User: The target is a bacterial heavy-metal-associated domain-containing protein, with this sequence: MMIQEKFLVGGMTCSACSAHVQKAVEEQAGVQSVSVNLLTNSMKVEFDQNAVSEKEIIAAVEQEGYSSFRQS
The starting binder is a 120-residue nanobody: EVQLVESGGGLVQPGGSLRLSCTTSTSVSSLVIVGWYRQAPGKQRELVASIFSNGITNYADSMKGRFTISRDNARNTVFLEMNNLTTEDTAVYYCNAIVRIEEYRATQYWGQGTQVTVSS

In silico complex, binder last:
């Protein structure tokens, strides 16, 4: 089931940072699209929740050296 | 709800300095990240600097060397020291915090802003 969720991403200071985050999340199997917004500390992710979990998306961001949480 | 209160803005001449403060209603060490943003008239809000709960700091490229972000955990305050100011630094400066509410969930809060005006 495809869903879209918004995540907070902490520690992005420039376009290179946002590009690293976008690539890392896009490479997760089951992720359809990623839109990273440096100005609002966020990303919107469309993904198949049967193929990838929120925790896996968060872990992918953290592996790049940033913090991430599902936005409540 | 976390409240963020900015202070320290004002009028300063080019070449001058200001120190902005952001006081939080909760412990600064329990915040994931605190950031300073600014918005000049007719422009989009932009990141200035941020500080993580572990003390790591980040700066926008244009602010490097002139601005310093720091925190005082005892006073629940994050500071932005701004030196060698120019008219291009005139803006409303906003504090932003990302606050963890559950293991994998967070929200963010914005302060009301403090005006910085650099004019001769």
């Amino acid at each position: 089931m495809m869903i879209q969720e918004k995540f907070l991403v902490g520690g992005m200071t420039c376009s290179a940072c946002s590009a690293h985050v976008q690539k890392a999340v896009e490479e997760q199997a089951g992720v359809q699209s990623v839109s990273v917004n440096l100005l609002t500390n966020s990303m919107k992710v469309e993904f198949d929740q049967n193929a990838v979990s929120e925790k896996e998306i968060i872990a992918a961001v953290e592996q790049e050296g940033y913090s991430s949480f599902r936005q409540s | 709800e976390v409240q963020l209160v900015e202070s320290g803005g004002g009028l300063v001449q080019p070449g001058g300095s200001l120190r902005l403060s952001c006081t939080t209603s909760t412990s600064v060490s329990s915040l994931v990240i605190v950031g300073w943003y600014r918005q000049a008239p007719g422009k989009q809000r932009e990141l200035v600097a941020s500080i993580f709960s572990n003390g790591i700091t980040n700066y926008a490229d244009s602010m490097k060397g002139r601005f310093t972000i720091s925190r005082d955990n005892a006073r629940n305050t994050v500071f932005l020291e701004m030196n060698n100011l120019t008219t291009e630094d005139t803006a409303v400066y906003y504090c932003n915090a990302i606050v963890r509410i559950e293991e994998y969930r967070a929200t963010q809060y914005w302060g009301q802003g403090t005006q910085v005006t650099v004019s001769s």
How does it sit?

Expert: With each chain numbered sequentially, the binder's CDR3 runs along the target's F69 to S72 stretch, hydrogen-bonding backbone to backbone, and reaches the helical K55 and I58. CDR1 rests on target G10 and F69, while framework Y37, Q44 and L47 meet target N41, L39 and T13, respectively. Every structure and every gain, loss or tie here is computed, not measured.

User: The first round substitutes F52W in CDR2. What happens?

Expert: F52 grazes target G10, G11 and S67. Predicted binding is essentially unchanged, so the starting design stays the incumbent, the best so far. W52 only brushes target S67, suggesting that the larger ring finds no extra surface.

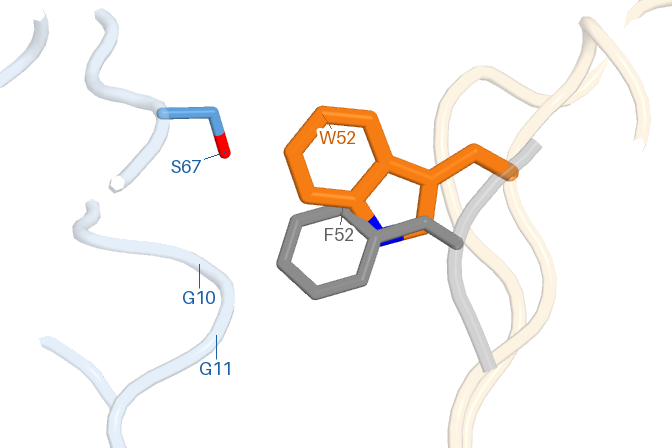
F52W near target G10, G11 and S67, with the old side chain gray, the new one orange and the target blue. These views use one predicted model apiece and draw its polar contacts as dashes; a bond that most other predictions lack is treated as absent in the text.

User: What about N58D with A106Y?

Expert: CDR2's N58 skims target G11 and T13. CDR3's A106 lies against target F69 and forms backbone hydrogen bonds with R70 and S72. The pair underperforms in silico and is dropped. No reliable pose emerges; tyrosine may crowd the paired backbones, but the aspartate could also be responsible.

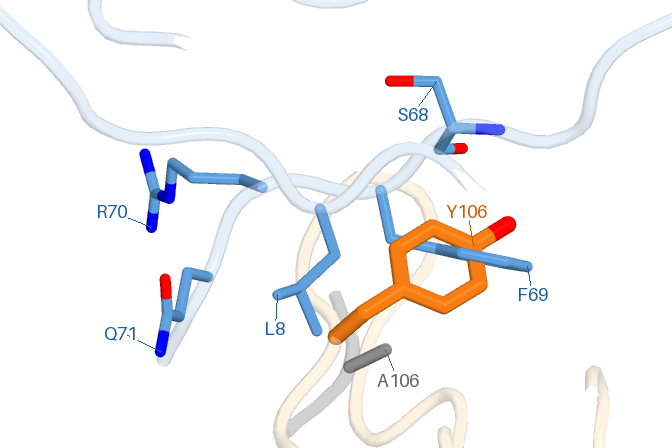
A106Y overlaid on the earlier pose, with target L8, S68, F69, R70 and Q71.

User: And R105E, in CDR3?

Expert: R105 leans on target R70, putting positive charges close together. The substitution is expected to enhance affinity and joins the incumbent. E105 contacts both residues in target R70 and S72, with a salt bridge to the former and a hydrogen bond to the latter. Turning repulsion into attraction probably explains the gain.

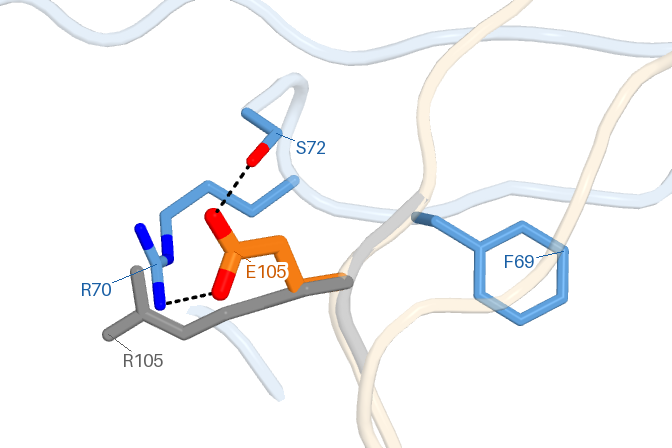
R105E with target F69, R70 and S72.

User: How do I98N and Y104M fare together?

Expert: In CDR3, I98 lightly touches target L8, G10 and F69. Y104 rests on target K55 and I58, its backbone bonded to R70. Predicted binding is reduced, so neither is kept. The binder's placement becomes uncertain. A polar amide may suit those nonpolar neighbors poorly, though methionine's share is unknown.

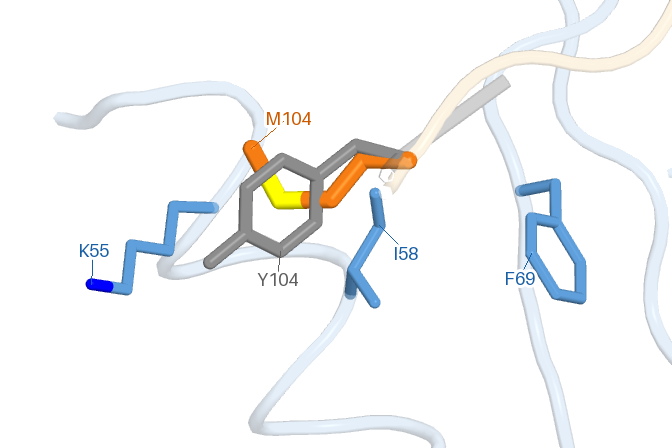
Y104M with target K55, I58 and F69.

User: Next is I33R with E105Y.

Expert: CDR1's I33 sits against target G10, and E105 holds target R70 and S72. This variant underperforms by a wide margin in silico and is set aside, with no dependable pose. Tyrosine cannot keep the salt bridge, and arginine may be too long, but this round cannot separate them.

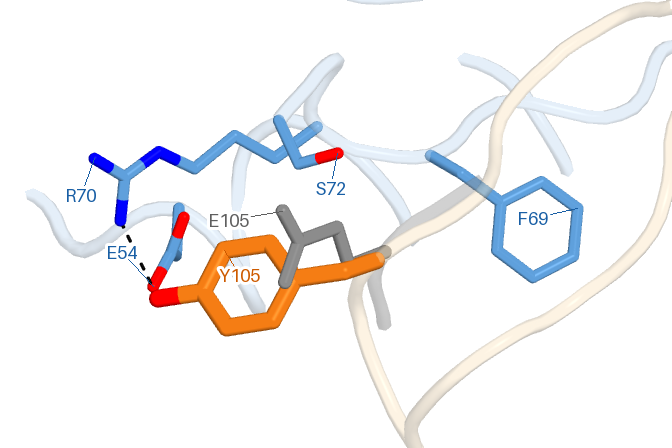
E105Y with target E54, F69, R70 and S72.

User: What do R100N and Y104N do?

Expert: CDR3's R100 lies on target F69, while Y104 covers target K55 and I58 and bonds to R70's backbone. The pair is expected to reduce affinity and is not retained. The binder adopts a different pose, where N100 grazes target L8 and Q71, and N104 touches and hydrogen-bonds to target K6. The shorter polar side chains may fail to anchor the original arrangement.

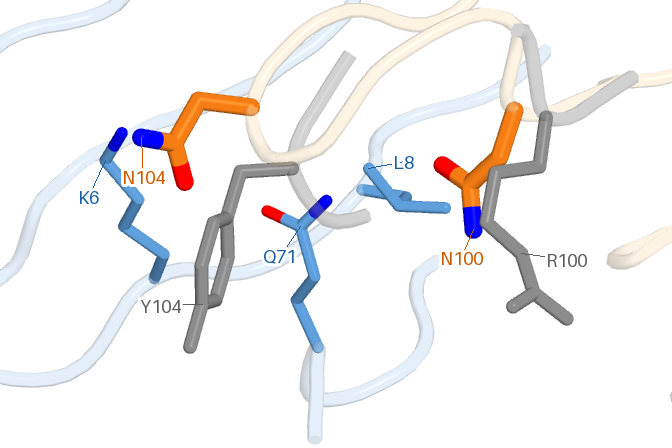
Y104N and R100N with target K6, L8 and Q71, the old binder overlaid on the new pose.

User: And I33R alone?

Expert: This replaces only the side chain resting on target G10. Predicted binding is sharply reduced, and the incumbent stands. The pose is again unresolved, likely because a long, charged residue fits poorly so near the target's backbone. I33R could thus account for the earlier loss, leaving E105Y's effect unknown.

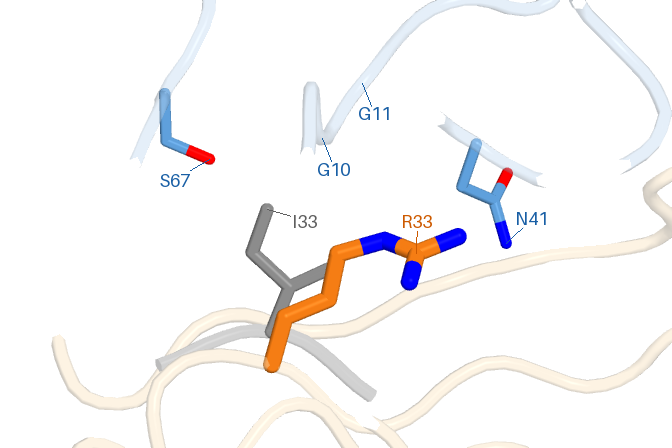
I33R with target G10, G11, N41 and S67.

User: How about V32A with S50R?

Expert: CDR1's V32 contacts target F69, whereas CDR2's S50 has no consistent partner. The variant heavily underperforms in silico and is discarded. Without a trustworthy pose the cause stays open: alanine may weaken the nonpolar contact, or arginine may crowd the interface.

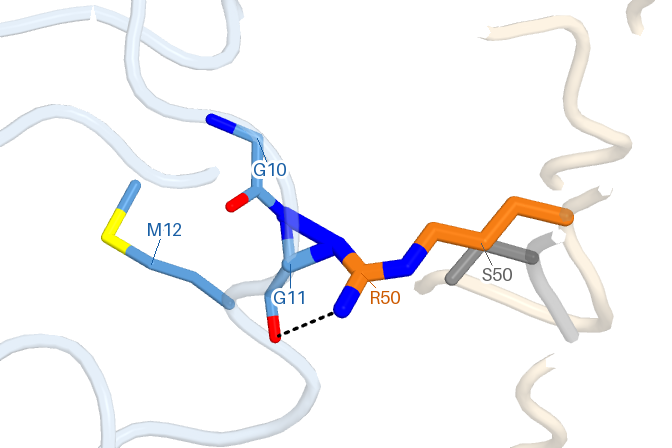
S50R with target G10, G11 and M12.

User: Now N58K with Y104I?

Expert: N58 skims target G11 and T13, and Y104 lies on target K55 and I58, bonded to R70's backbone. Together they outperform the incumbent in silico, and both carry forward. K58 rests on target G11 and hydrogen-bonds to G65's backbone. I104 keeps the tyrosine's contacts and adds target E54. Elsewhere, binder Y37 settles against target N41, and binder E103 forms a salt bridge with target K55. Lysine's reach and isoleucine's compact shape may both help, but neither is tested alone.

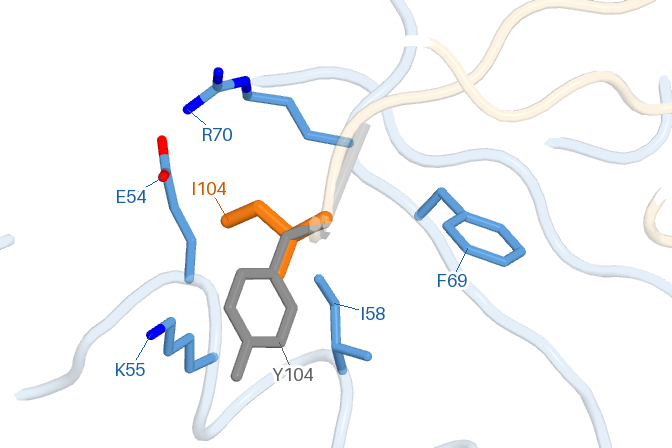
Y104I with target E54, K55, I58, F69 and R70.

User: What does I98F do?

Expert: In the incumbent, I98 rests against target F69. The substitution is expected to enhance affinity greatly and is adopted. F98 spreads across target L8, V9, G10, N41 and F69. Its broad ring probably covers a patch of strand surface that isoleucine leaves underfilled.

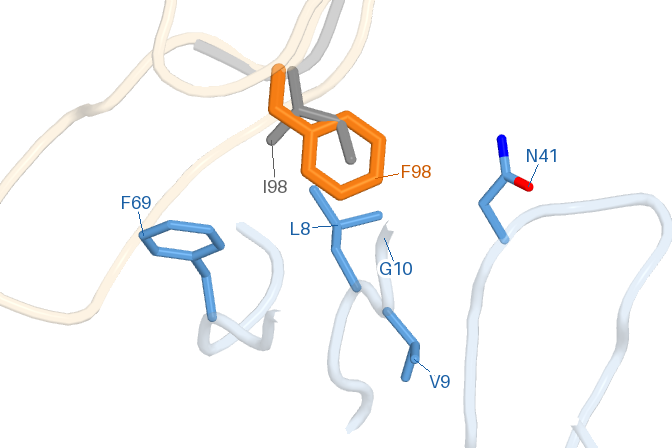
I98F with target L8, V9, G10, N41 and F69.

User: And R100F with T107I?

Expert: These CDR3 contacts are faint, R100 with target F69 and T107 with target L8 and S72. Predicted binding is greatly reduced, so the incumbent remains. No convincing pose is found, and such light contacts do not explain so large a loss.

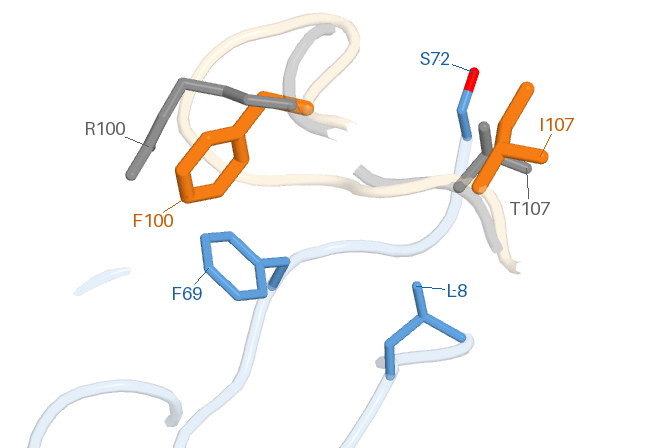
R100F and T107I overlaid on the earlier pose, with target L8, F69 and S72.

User: What about T107D?

Expert: T107 only brushes target L8 and S72. The variant underperforms in silico and is left behind. D107 grazes the same residues plus target Q71, so the contacts offer little explanation. Threonine might support the local CDR3 shape.

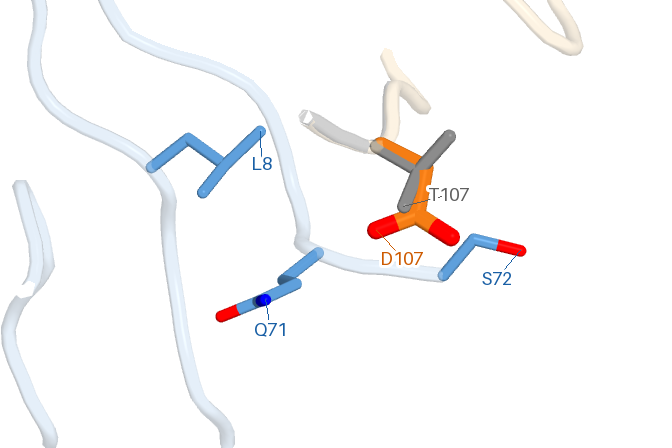
T107D with target L8, Q71 and S72.

User: Next, F52Y with F98R.

Expert: F52 now lies against target S67, and F98 covers target L8, V9, G10, N41 and F69. A large reduction in affinity is expected, and neither is kept. The binder has no well-defined placement. Putting a charge on that largely nonpolar patch is the likelier cause, although F52Y may contribute.

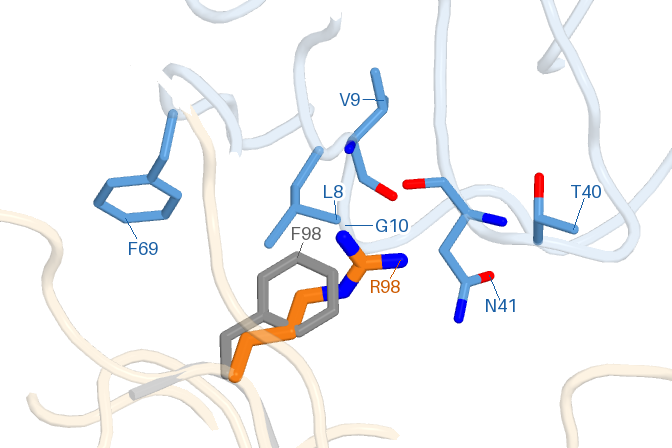
F98R overlaid on the earlier pose, with target L8, V9, G10, T40, N41 and F69.

User: How do E103W and A106M compare?

Expert: E103 forms the salt bridge with target K55; A106 meets target F69 and bonds to the R70 and S72 backbone. The pair badly underperforms in silico, leaving the incumbent in place. W103 touches target K55 without the charge pairing, while M106 keeps alanine's contacts and adds target L8 and S68. Binder I33 gains target S67 and R100 gains F69, but binder V32 and F98 lose target F69, and Y37 stops resting on N41. The lost salt bridge, or methionine wedging its neighbors away, may outweigh the additions.

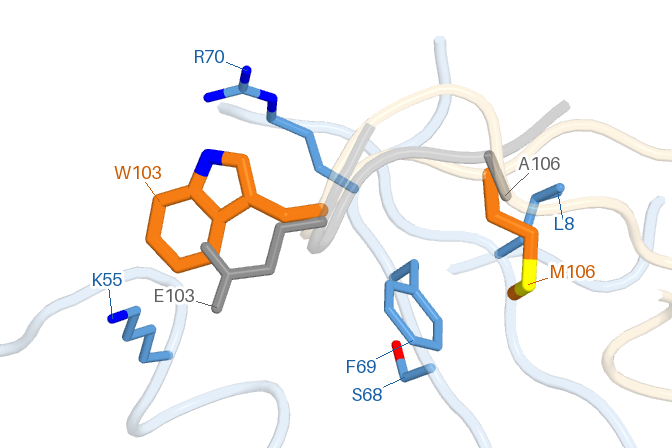
A106M and E103W with target L8, K55, S68, F69 and R70.

User: And I33V with Y59N?

Expert: I33 now just skims target G10, S67 and F69, and CDR2's Y59 grazes target T13. Predicted binding is improved, and both enter the incumbent. V33 and N59 keep those light contacts, but binder F52 gains target G10, G11 and Y66, while F98 loses target F69. Smaller side chains may let CDR2 settle closer, though the credit cannot be divided.

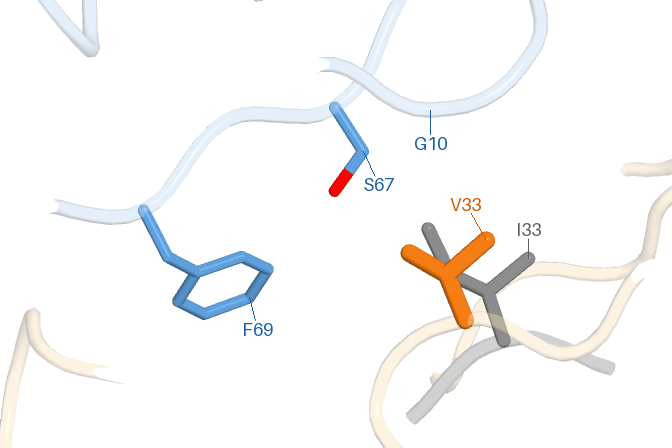
I33V with target G10, S67 and F69.

User: What does F98A do?

Expert: F98 lies across target L8, V9, G10 and N41. Removing its ring is expected to reduce affinity severely, so phenylalanine stays. No credible pose remains, which suggests that the ring anchors the interface.

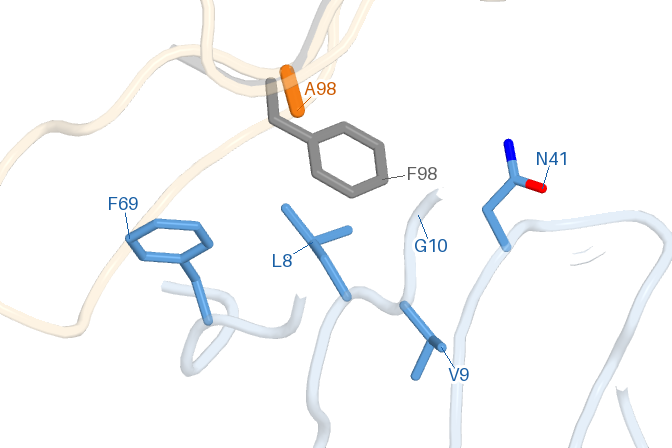
F98A with target L8, V9, G10, N41 and F69.

User: Which design is best overall?

Expert: The incumbent carrying I33V, N58K, Y59N, I98F, Y104I and R105E far outperforms the start in silico, and its interface is confidently predicted.
Its sequence is: EVQLVESGGGLVQPGGSLRLSCTTSTSVSSLVVVGWYRQAPGKQRELVASIFSNGITKNADSMKGRFTISRDNARNTVFLEMNNLTTEDTAVYYCNAFVRIEEIEATQYWGQGTQVTVSS

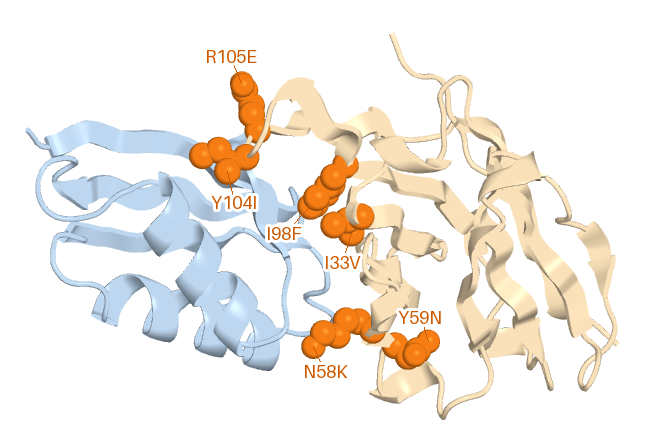
The whole final complex, target pale blue and binder pale orange, with side chains that differ from the start as orange spheres.

User: What does this target want from a binder?

Expert: The predictions most clearly favor an aromatic ring at binder position 98, over target L8 to G10 and N41, and an acidic residue at 105, facing target R70. Binder I104 and A106 pair with the target's backbone at R70 to S72, while V32 meets target F69 and framework residues meet T13, L39 and N41.

With less certainty, since the changes come in pairs, they favor a branched nonpolar residue at binder 104 against the target's helix, glutamate at 103 opposite target K55, and lysine at 58 reaching target G65's backbone. Compact residues at binder 33 and 59 may help F52 lie on target G10, G11, Y66 and S67.

They disfavor arginine at binder 33, alanine at 98 and aspartate at 107. Polar residues at 98 and bulky ones at 106 also look unpromising, though both appear only alongside other substitutions.